The target is a lipocalin-like domain-containing protein from Bacteroidota.

Target sequence: MRVFRNIGLYSGLLVCLCYAACSSPEGLKKSLVGKYASEGEDEYDNFRDTLEIRLLDNGNFDVQTIAHWSAAKMDNPLRPNENKKAGEWHSYGQDRTEVATLQASDTTLRITDPLTGQVKRIFVKSQGKTLEKTSRSGVKKVYHKVS

Starting binder sequence: MKRRRVRRRFKVRRFGKGPMTEEEESEALDEGRIRMRRLIDALDLDVGPDDAEVYVDEDGDVYFRVYYEEAQ

Structure prediction before any mutation:
């Protein structure tokens, strides 16, 4: 009965076989297309920062960040405000669309600043279900695919 | 080649009819400052130390305005 604990060691060989079949470059590119959200809240708002990714004809990607907020956690019937209804989401700002190249060796989307040559990296995790990036201030942000 | 300095204004809050009290205005400005920092972080904008402000316009709407540089 416990002799089959050593089958786990031989499963390492099966993991190696699965390694070659784990991803398709075309499958990963398709899985990146869509919307990713980073959700949170503060004193005033629920927020859902969104990365939108579209695949370009040349195999690169358009990437755009959009700040979405719901500006109320509860409705205030005593001071009604069309922009402060609980559960209503609005875009409060968006970045310019940027072009990213997928680097297969480390599975990152890379955006190069044309002036400085500096590269922003967006790390692709969970086979395209999660994106991670670090801001200029060093804050790590995680986005989960929502569509 | 130089980065262009870009000015963007963001509307944060709209009040109903009537003037704000001092307490309402202070709260609106605080909310505006929090949202300004949130938007700068959300969009990772390259904003200098004197290039962001929060204000209330004559209609009682809270805005923040940022100047930042972007590649042309």
């Amino acid at each position: 009965m416990r002799v089959f604990r050593n089958i786990g060691l031989y499963s390492g060989l099966l993991v190696c076989l699965c390694y070659a079949a784990c991803s398709s470059p075309e499958g990963l590119k398709k899985s990146l297309v869509g919307k990713y959200a980073s959700e949170g809240e503060d004193e005033y708002d629920n927020f859902r920062d969104t990365l939108e990714i579209r695949l370009l004809d040349n195999g690169n990607f358009d990437v755009q960040t959009i700040a979405h907020w719901s500006a109320a956690k509860m409705d205030n019937p005593l001071r009604p405000n069309e922009n402060k209804k609980a559960g209503e989401w609005h875009s409060y700002g968006q970045d310019r669309t940027e072009v990213a190249t997928l680097q297969a060796s480390d599975t990152t989307l890379r955006i190069t600043d044309p002036l400085t040559g500096q590269v922003k990296r967006i790390f692709v995790k969970s086979q395209g279900k999660t994106l991670e990036k670090t801001s200029r201030s060093g804050v790590k942000k995680v986005y989960h695919k929502v569509s | 080649m130089k980065r262009r300095r870009v000015r963007r204004r963001f509307k944060v809050r709209r009040f109903g009819k009537g003037p704000m009290t001092e307490e309402e205005e202070s709260e609106a400005l605080d909310e505006g400052r929090i949202r300004m920092r949130r938007l700068i972080d959300a969009l990772d904008l390259d904003v200098g130390p004197d290039d962001a402000e929060v204000y209330v316009d004559e209609d009682g709407d809270v805005y923040f305005r940022v100047y930042y540089e972007e590649a042309q």

All structures and binding effects here are computational predictions, and nothing was measured experimentally.

## Trial 1: L43F

What happens when L43, on the binder's first helix, becomes phenylalanine? The design is predicted to bind better. Leucine rests against the target's T65, Q94 and D95, while the ring also reaches A67, probably filling this patch more fully. L43F is kept, and this design becomes the parent, the best so far, on which further replacements are made.

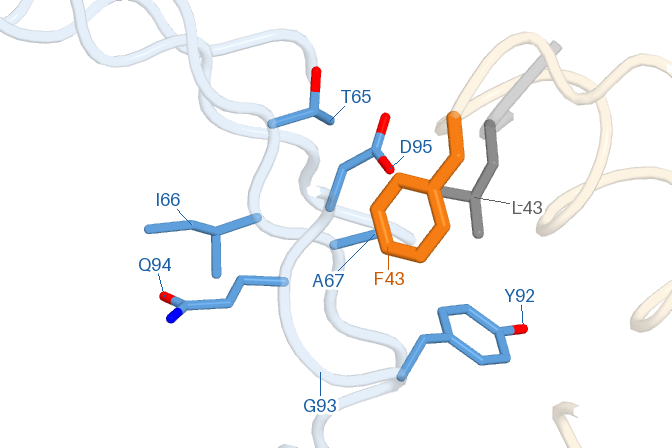
L43F near the target's T65, A67, Q94 and D95, with the old side chain gray, the new one orange and target residues blue. Here and below, any dashes link polar atoms that lie close in one sampled model; a bond that most other predictions lack is treated as absent in the text.

## Trial 2: I34Y

How does I34Y, on the same helix, fare? It is predicted to bind far worse and is dropped. Isoleucine lies against the target's D42 and Y44, but the tyrosine variant cannot be placed reliably, so contacts cannot explain the result.

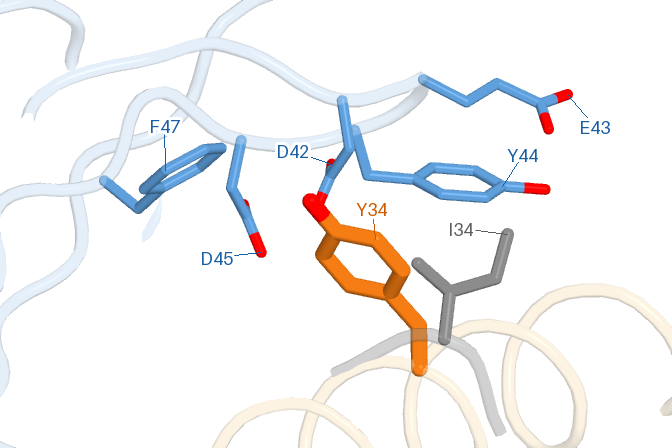
I34Y laid onto the parent's pose, near the target's D42, E43 and Y44.

## Trial 3: R38M

What does R38M, a helical turn along, do? Predicted binding is far worse, and the parent stands. Arginine forms salt bridges with the target's D42 and D49 and touches F47. Methionine retains only the F47 contact and the binder shifts, suggesting that this acidic patch needs a positive partner.

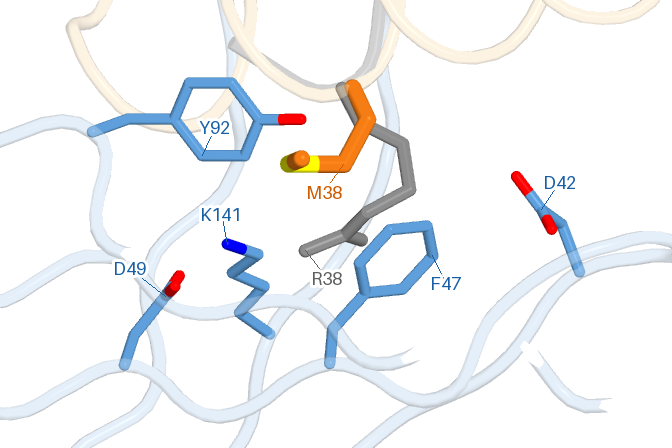
R38M among the target's D42, F47 and D49.

## Trial 4: R35M and D44N

What follows from combining R35M in the helix with D44N in the next loop? The pair is predicted to bind far worse and is discarded. The binder's R35 pairs with the target's D45 and lies against W69 and Y92, while its D44 pairs with the target's K120 and R136. Losing these charges plausibly hurts, but the variant has no dependable pose, and neither replacement can be singled out.

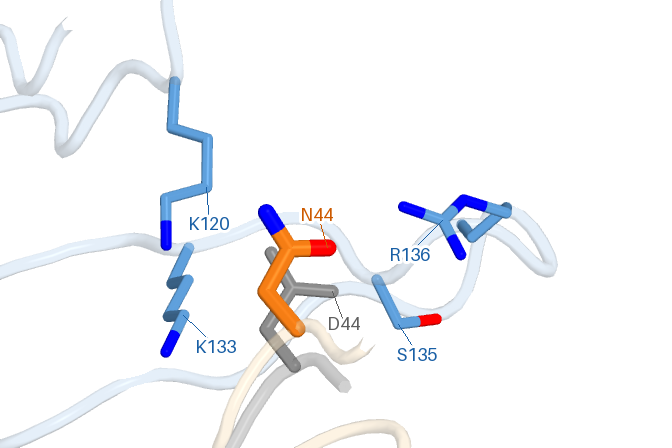
D44N near the target's K120, S135 and R136.

## Trial 5: K17M

Does K17M, in the loop before the helix, make a difference? The design is predicted to bind about as well, so the parent stays. Methionine preserves lysine's backbone hydrogen bond to the target's R79 and adds some packing there, with no evident benefit.

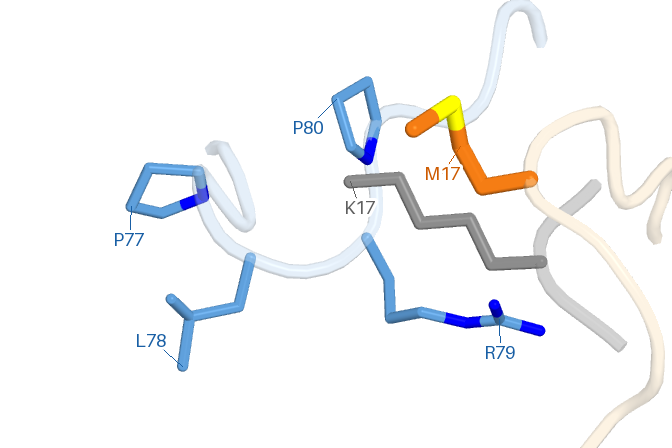
K17M beside the target's R79 and P80.

## Trial 6: K17D

What about reversing the charge with K17D? Predicted binding is again essentially unchanged, and lysine remains. The hydrogen bond to the target's R79 survives here too. Because it comes from the binder's backbone, the side chain probably matters little.

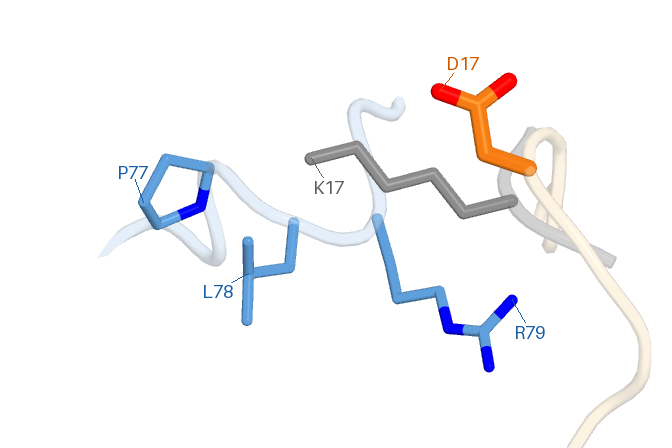
K17D beside the target's L78 and R79.

## Trial 7: R35L and D44L

How does the binder respond to R35L with D44L? It is predicted to bind far worse, and neither is kept. Leucines cannot reproduce the salt bridges to the target's D45, K120 and R136, and no reliable pose emerges. As in trial 4, at least one of these charged residues seems important.

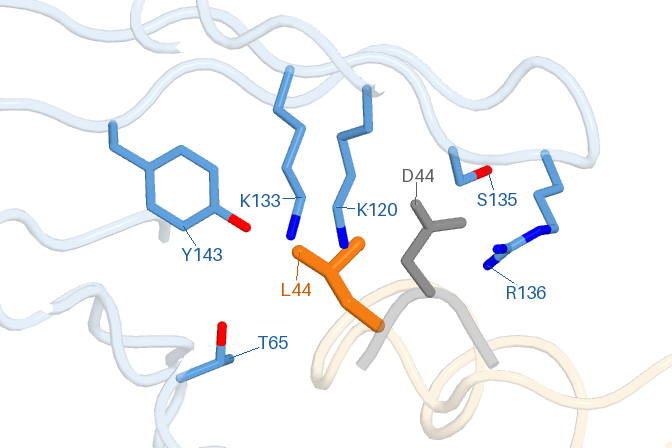
D44L laid onto the parent's pose, near the target's K120, S135 and R136.

## Trial 8: F10I and E27Y

What comes of F10I in the first strand with E27Y in the helix? This variant is predicted to bind far worse and is set aside. Isoleucine still touches the target's Y92, and tyrosine keeps the contact with Y44 while adding N76. Elsewhere, the binder's R38 loses its salt bridge to the target's D42, but the contacts do not clearly explain so large a drop.

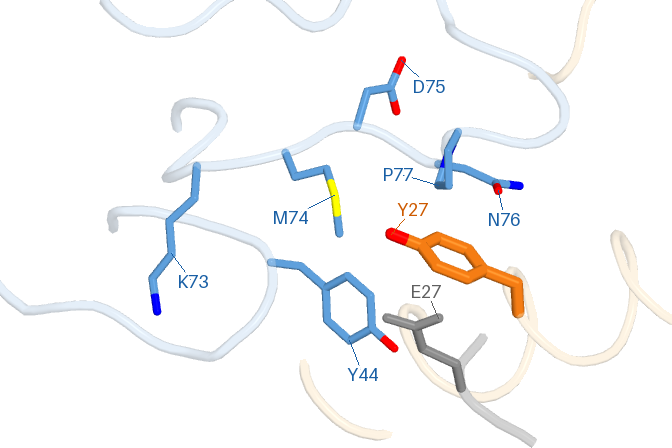
E27Y near the target's Y44 and N76.

## Trial 9: E24D

What does shortening an acid in the helix with E24D do? The design is predicted to bind worse, so glutamate stays. Both acids form a salt bridge with the target's R79, but with aspartate the binder's K17 and G18 lose their backbone hydrogen bonds to it. The shorter side chain may hold R79 less favorably.

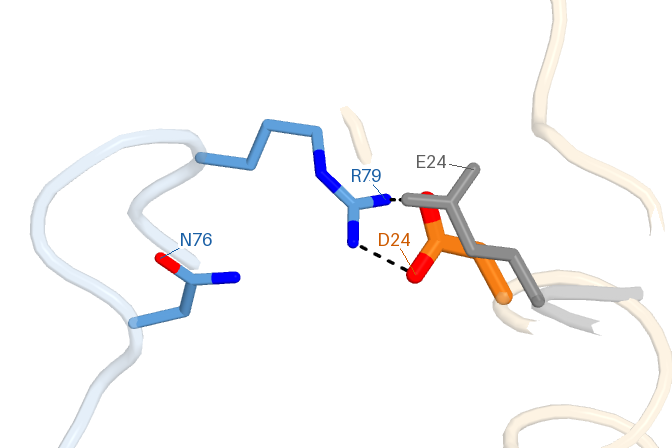
E24D near the target's N76 and R79.

## Trial 10: E31D

And the same shortening farther along the helix, E31D? Predicted binding is far worse, and the parent is retained. Glutamate lies against the target's Y44 and pairs with K84. Aspartate loses both contacts and pairs with R79 as the binder shifts, while remaining near the similarly charged D45. Reach appears to matter as well as charge.

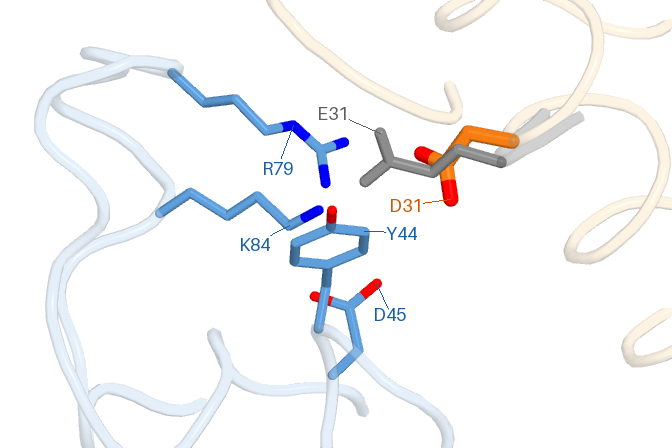
E31D among the target's Y44, D45, R79 and K84.

## Trial 11: V12Q

How does V12Q, in the loop after the first strand, turn out? It is predicted to bind worse and is not adopted. Valine's backbone hydrogen-bonds to the target's N81, whereas glutamine makes no lasting contact. The binder's R13 takes over that bond and its R14 loses a salt bridge to the target's E82, suggesting a rearranged loop.

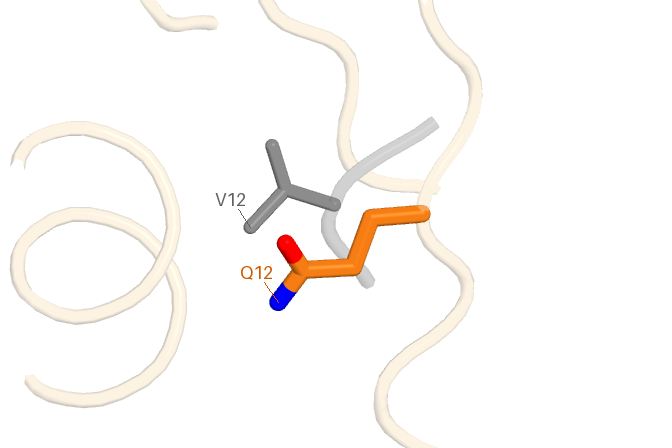
V12Q, with no target residue close enough to be drawn.

## Trial 12: R38K and D44Y

What is the effect of R38K together with D44Y? The design is predicted to bind far worse, and both are dropped. Lysine keeps the charge that arginine offers the target's D42 and D49, though with a different shape, while tyrosine removes the acid facing K120 and R136. Without a trustworthy pose or separate trials, their shares are unknown.

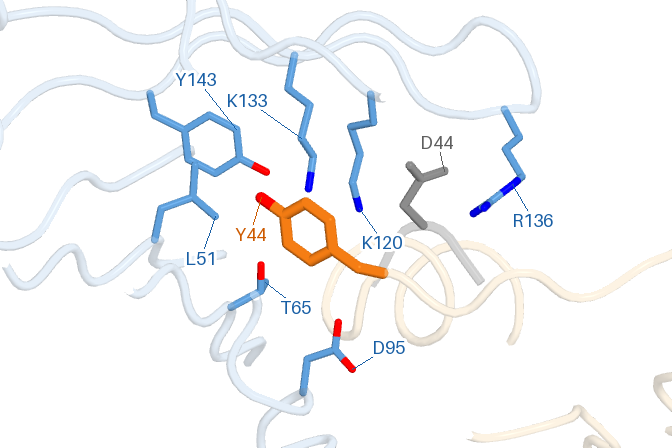
D44Y laid onto the parent's pose, near the target's K120, K133 and R136.

## Trial 13: D30V and F43I

What if the helix takes both D30V and F43I? Far worse binding is predicted, leaving the parent in place. Valine loses aspartate's hydrogen bond to the target's Y44, and isoleucine only grazes the T65, A67, Q94 and D95 patch that phenylalanine covers. Either loss could contribute.

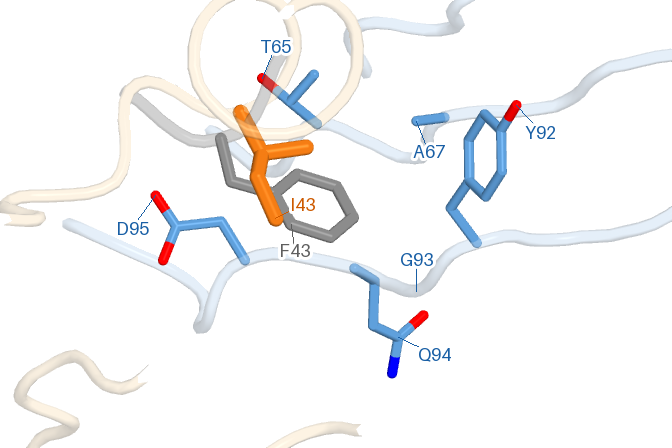
F43I near the target's T65, A67, Q94 and D95.

## Trial 14: F15K

Does F15K, in the loop before the helix, change anything? It is predicted to bind much like the parent and is not kept. Phenylalanine's packing against the target's R79 gives way to a backbone hydrogen bond with the same residue, apparently an even trade.

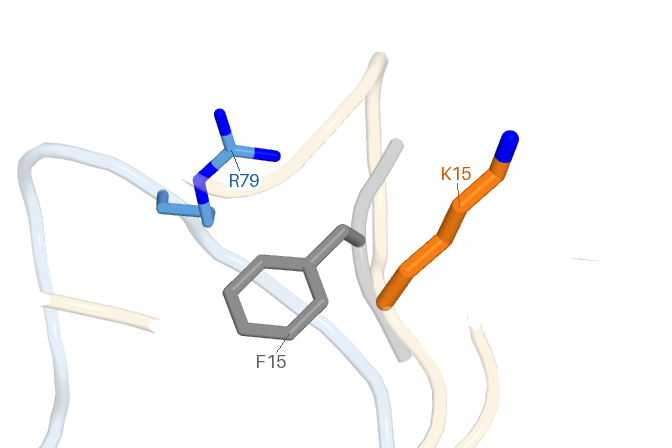
F15K beside the target's R79.

## Trial 15: R8F

How does R8F, on the first strand, compare? The variant is predicted to bind worse, so arginine remains. It donates hydrogen bonds to the target's backbone at Y92 and Q94. A phenyl ring cannot do this and finds no stable contact, which likely explains the decline.

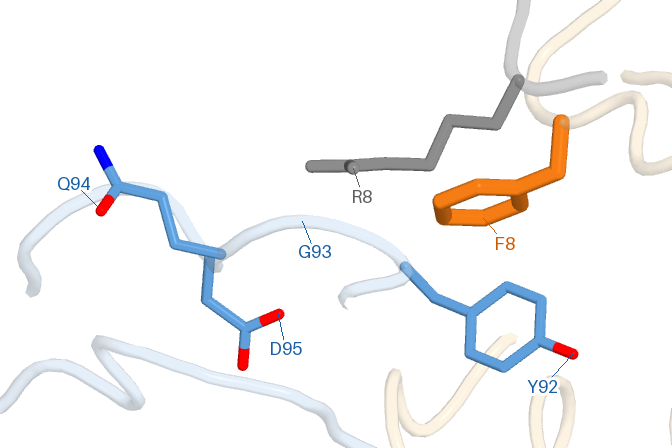
R8F near the target's Y92, G93 and Q94.

## Trial 16: R13P and A42T

What do R13P in the loop and A42T in the helix do together? They are predicted to bind better and form the new parent. Arginine pairs with the target's D75 but sits near the positive K84. Proline removes that likely repulsion, nestles against the target's A71, K84 and H90, and hydrogen-bonds to K84 through its backbone.

Where alanine makes only glancing contact, threonine touches the target's D49 and hydrogen-bonds to K141 and, through its backbone, K133. Either replacement, or both, could supply the gain.

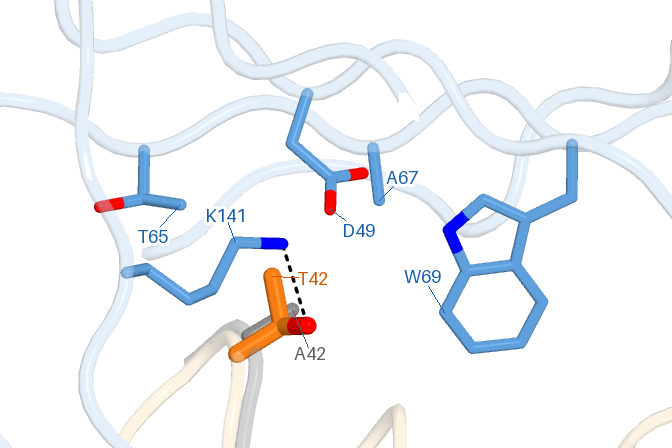
A42T near the target's D49, T65 and K141.

## Trial 17: D41N

What does removing a charge from the helix with D41N do? Predicted binding stays about level, and the parent is unchanged. Asparagine loses aspartate's contacts with the target's S135 but keeps the hydrogen bond to S137 and the packing against V139. With these uncharged partners, the charge seems dispensable.

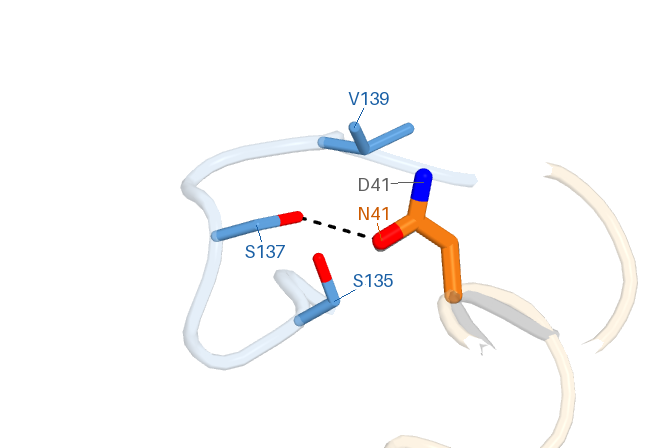
D41N beside the target's S135, S137 and V139.

## Trial 18: I34Y

How does I34Y fare on the current parent? This time it is predicted to bind better and is carried forward. Tyrosine keeps isoleucine's packing against the target's D42 and Y44, extends it to E43 and hydrogen-bonds to D42. The parent differs from that of trial 2 only by R13P and A42T, which may settle the binder in a way that accommodates the ring.

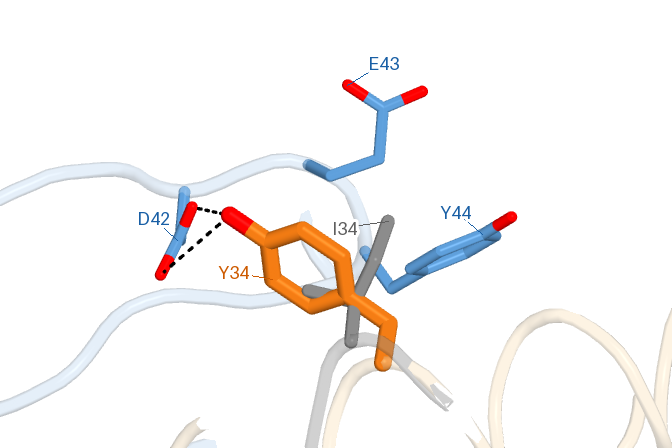
I34Y against the target's D42, E43 and Y44.

## Trial 19: F43Y and F64Q

What results from F43Y in the helix with F64Q in the third strand? The pair is predicted to bind far worse, and the parent holds. Tyrosine covers much the same patch as phenylalanine and adds hydrogen bonds to the target's backbone at A67 and G93. Position 64 only brushes the target with either residue. The binder's P13 loses its hydrogen bond to the target's K84, but the contacts do not settle which replacement is responsible.

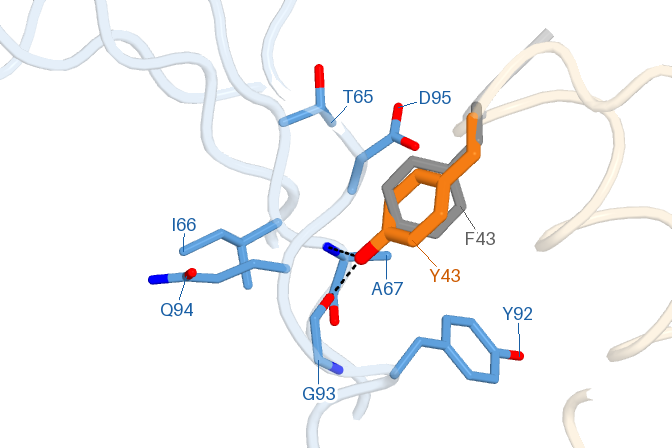
F43Y near the target's T65, A67, G93 and Q94.

## What the predictions favor

The best design carries R13P, I34Y, A42T and L43F. It is predicted to bind far better than the start, with a confidently modelled interface.

Final binder sequence: MKRRRVRRRFKVPRFGKGPMTEEEESEALDEGRYRMRRLIDTFDLDVGPDDAEVYVDEDGDVYFRVYYEEAQ

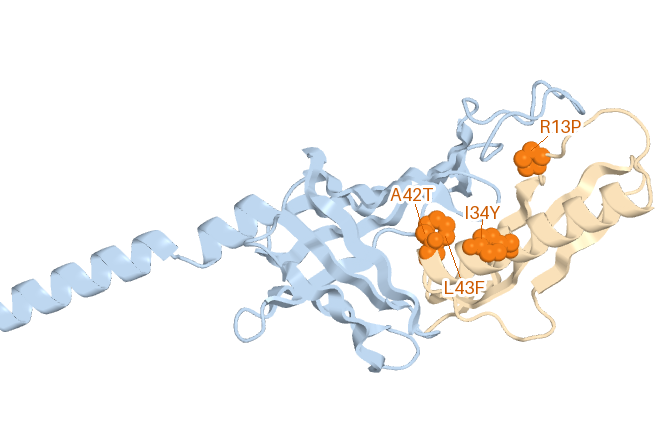
The final complex, with the target pale blue, the binder pale orange and the side chains that differ from the start as orange spheres.

The predictions favor a helix that combines aromatic packing with well-placed charges. Binder position 43 suits phenylalanine, against the target's T65, A67, Q94 and D95. Position 34 suits tyrosine, against the target's D42 to Y44, but only with P13 and T42 present. Those two are supported only as a pair, and T42's contacts do not persist in the final model.

Among the charges, the predictions favor arginine at binder position 38 for the acidic patch around the target's D42, and full-length glutamates at 24 and 31 near the target's R79 and K84. The binder's R35 and D44, facing the target's D45 and R136, are worth keeping, although neither was replaced alone. Outside the helix, binder positions 8 and 12 favor arginine and valine, while 15 and 17 tolerate the replacements tried, as does 41 within it.

The changes to avoid are removing those key charges, shortening those glutamates, and putting a nonpolar ring where the target's backbone offers hydrogen bonds.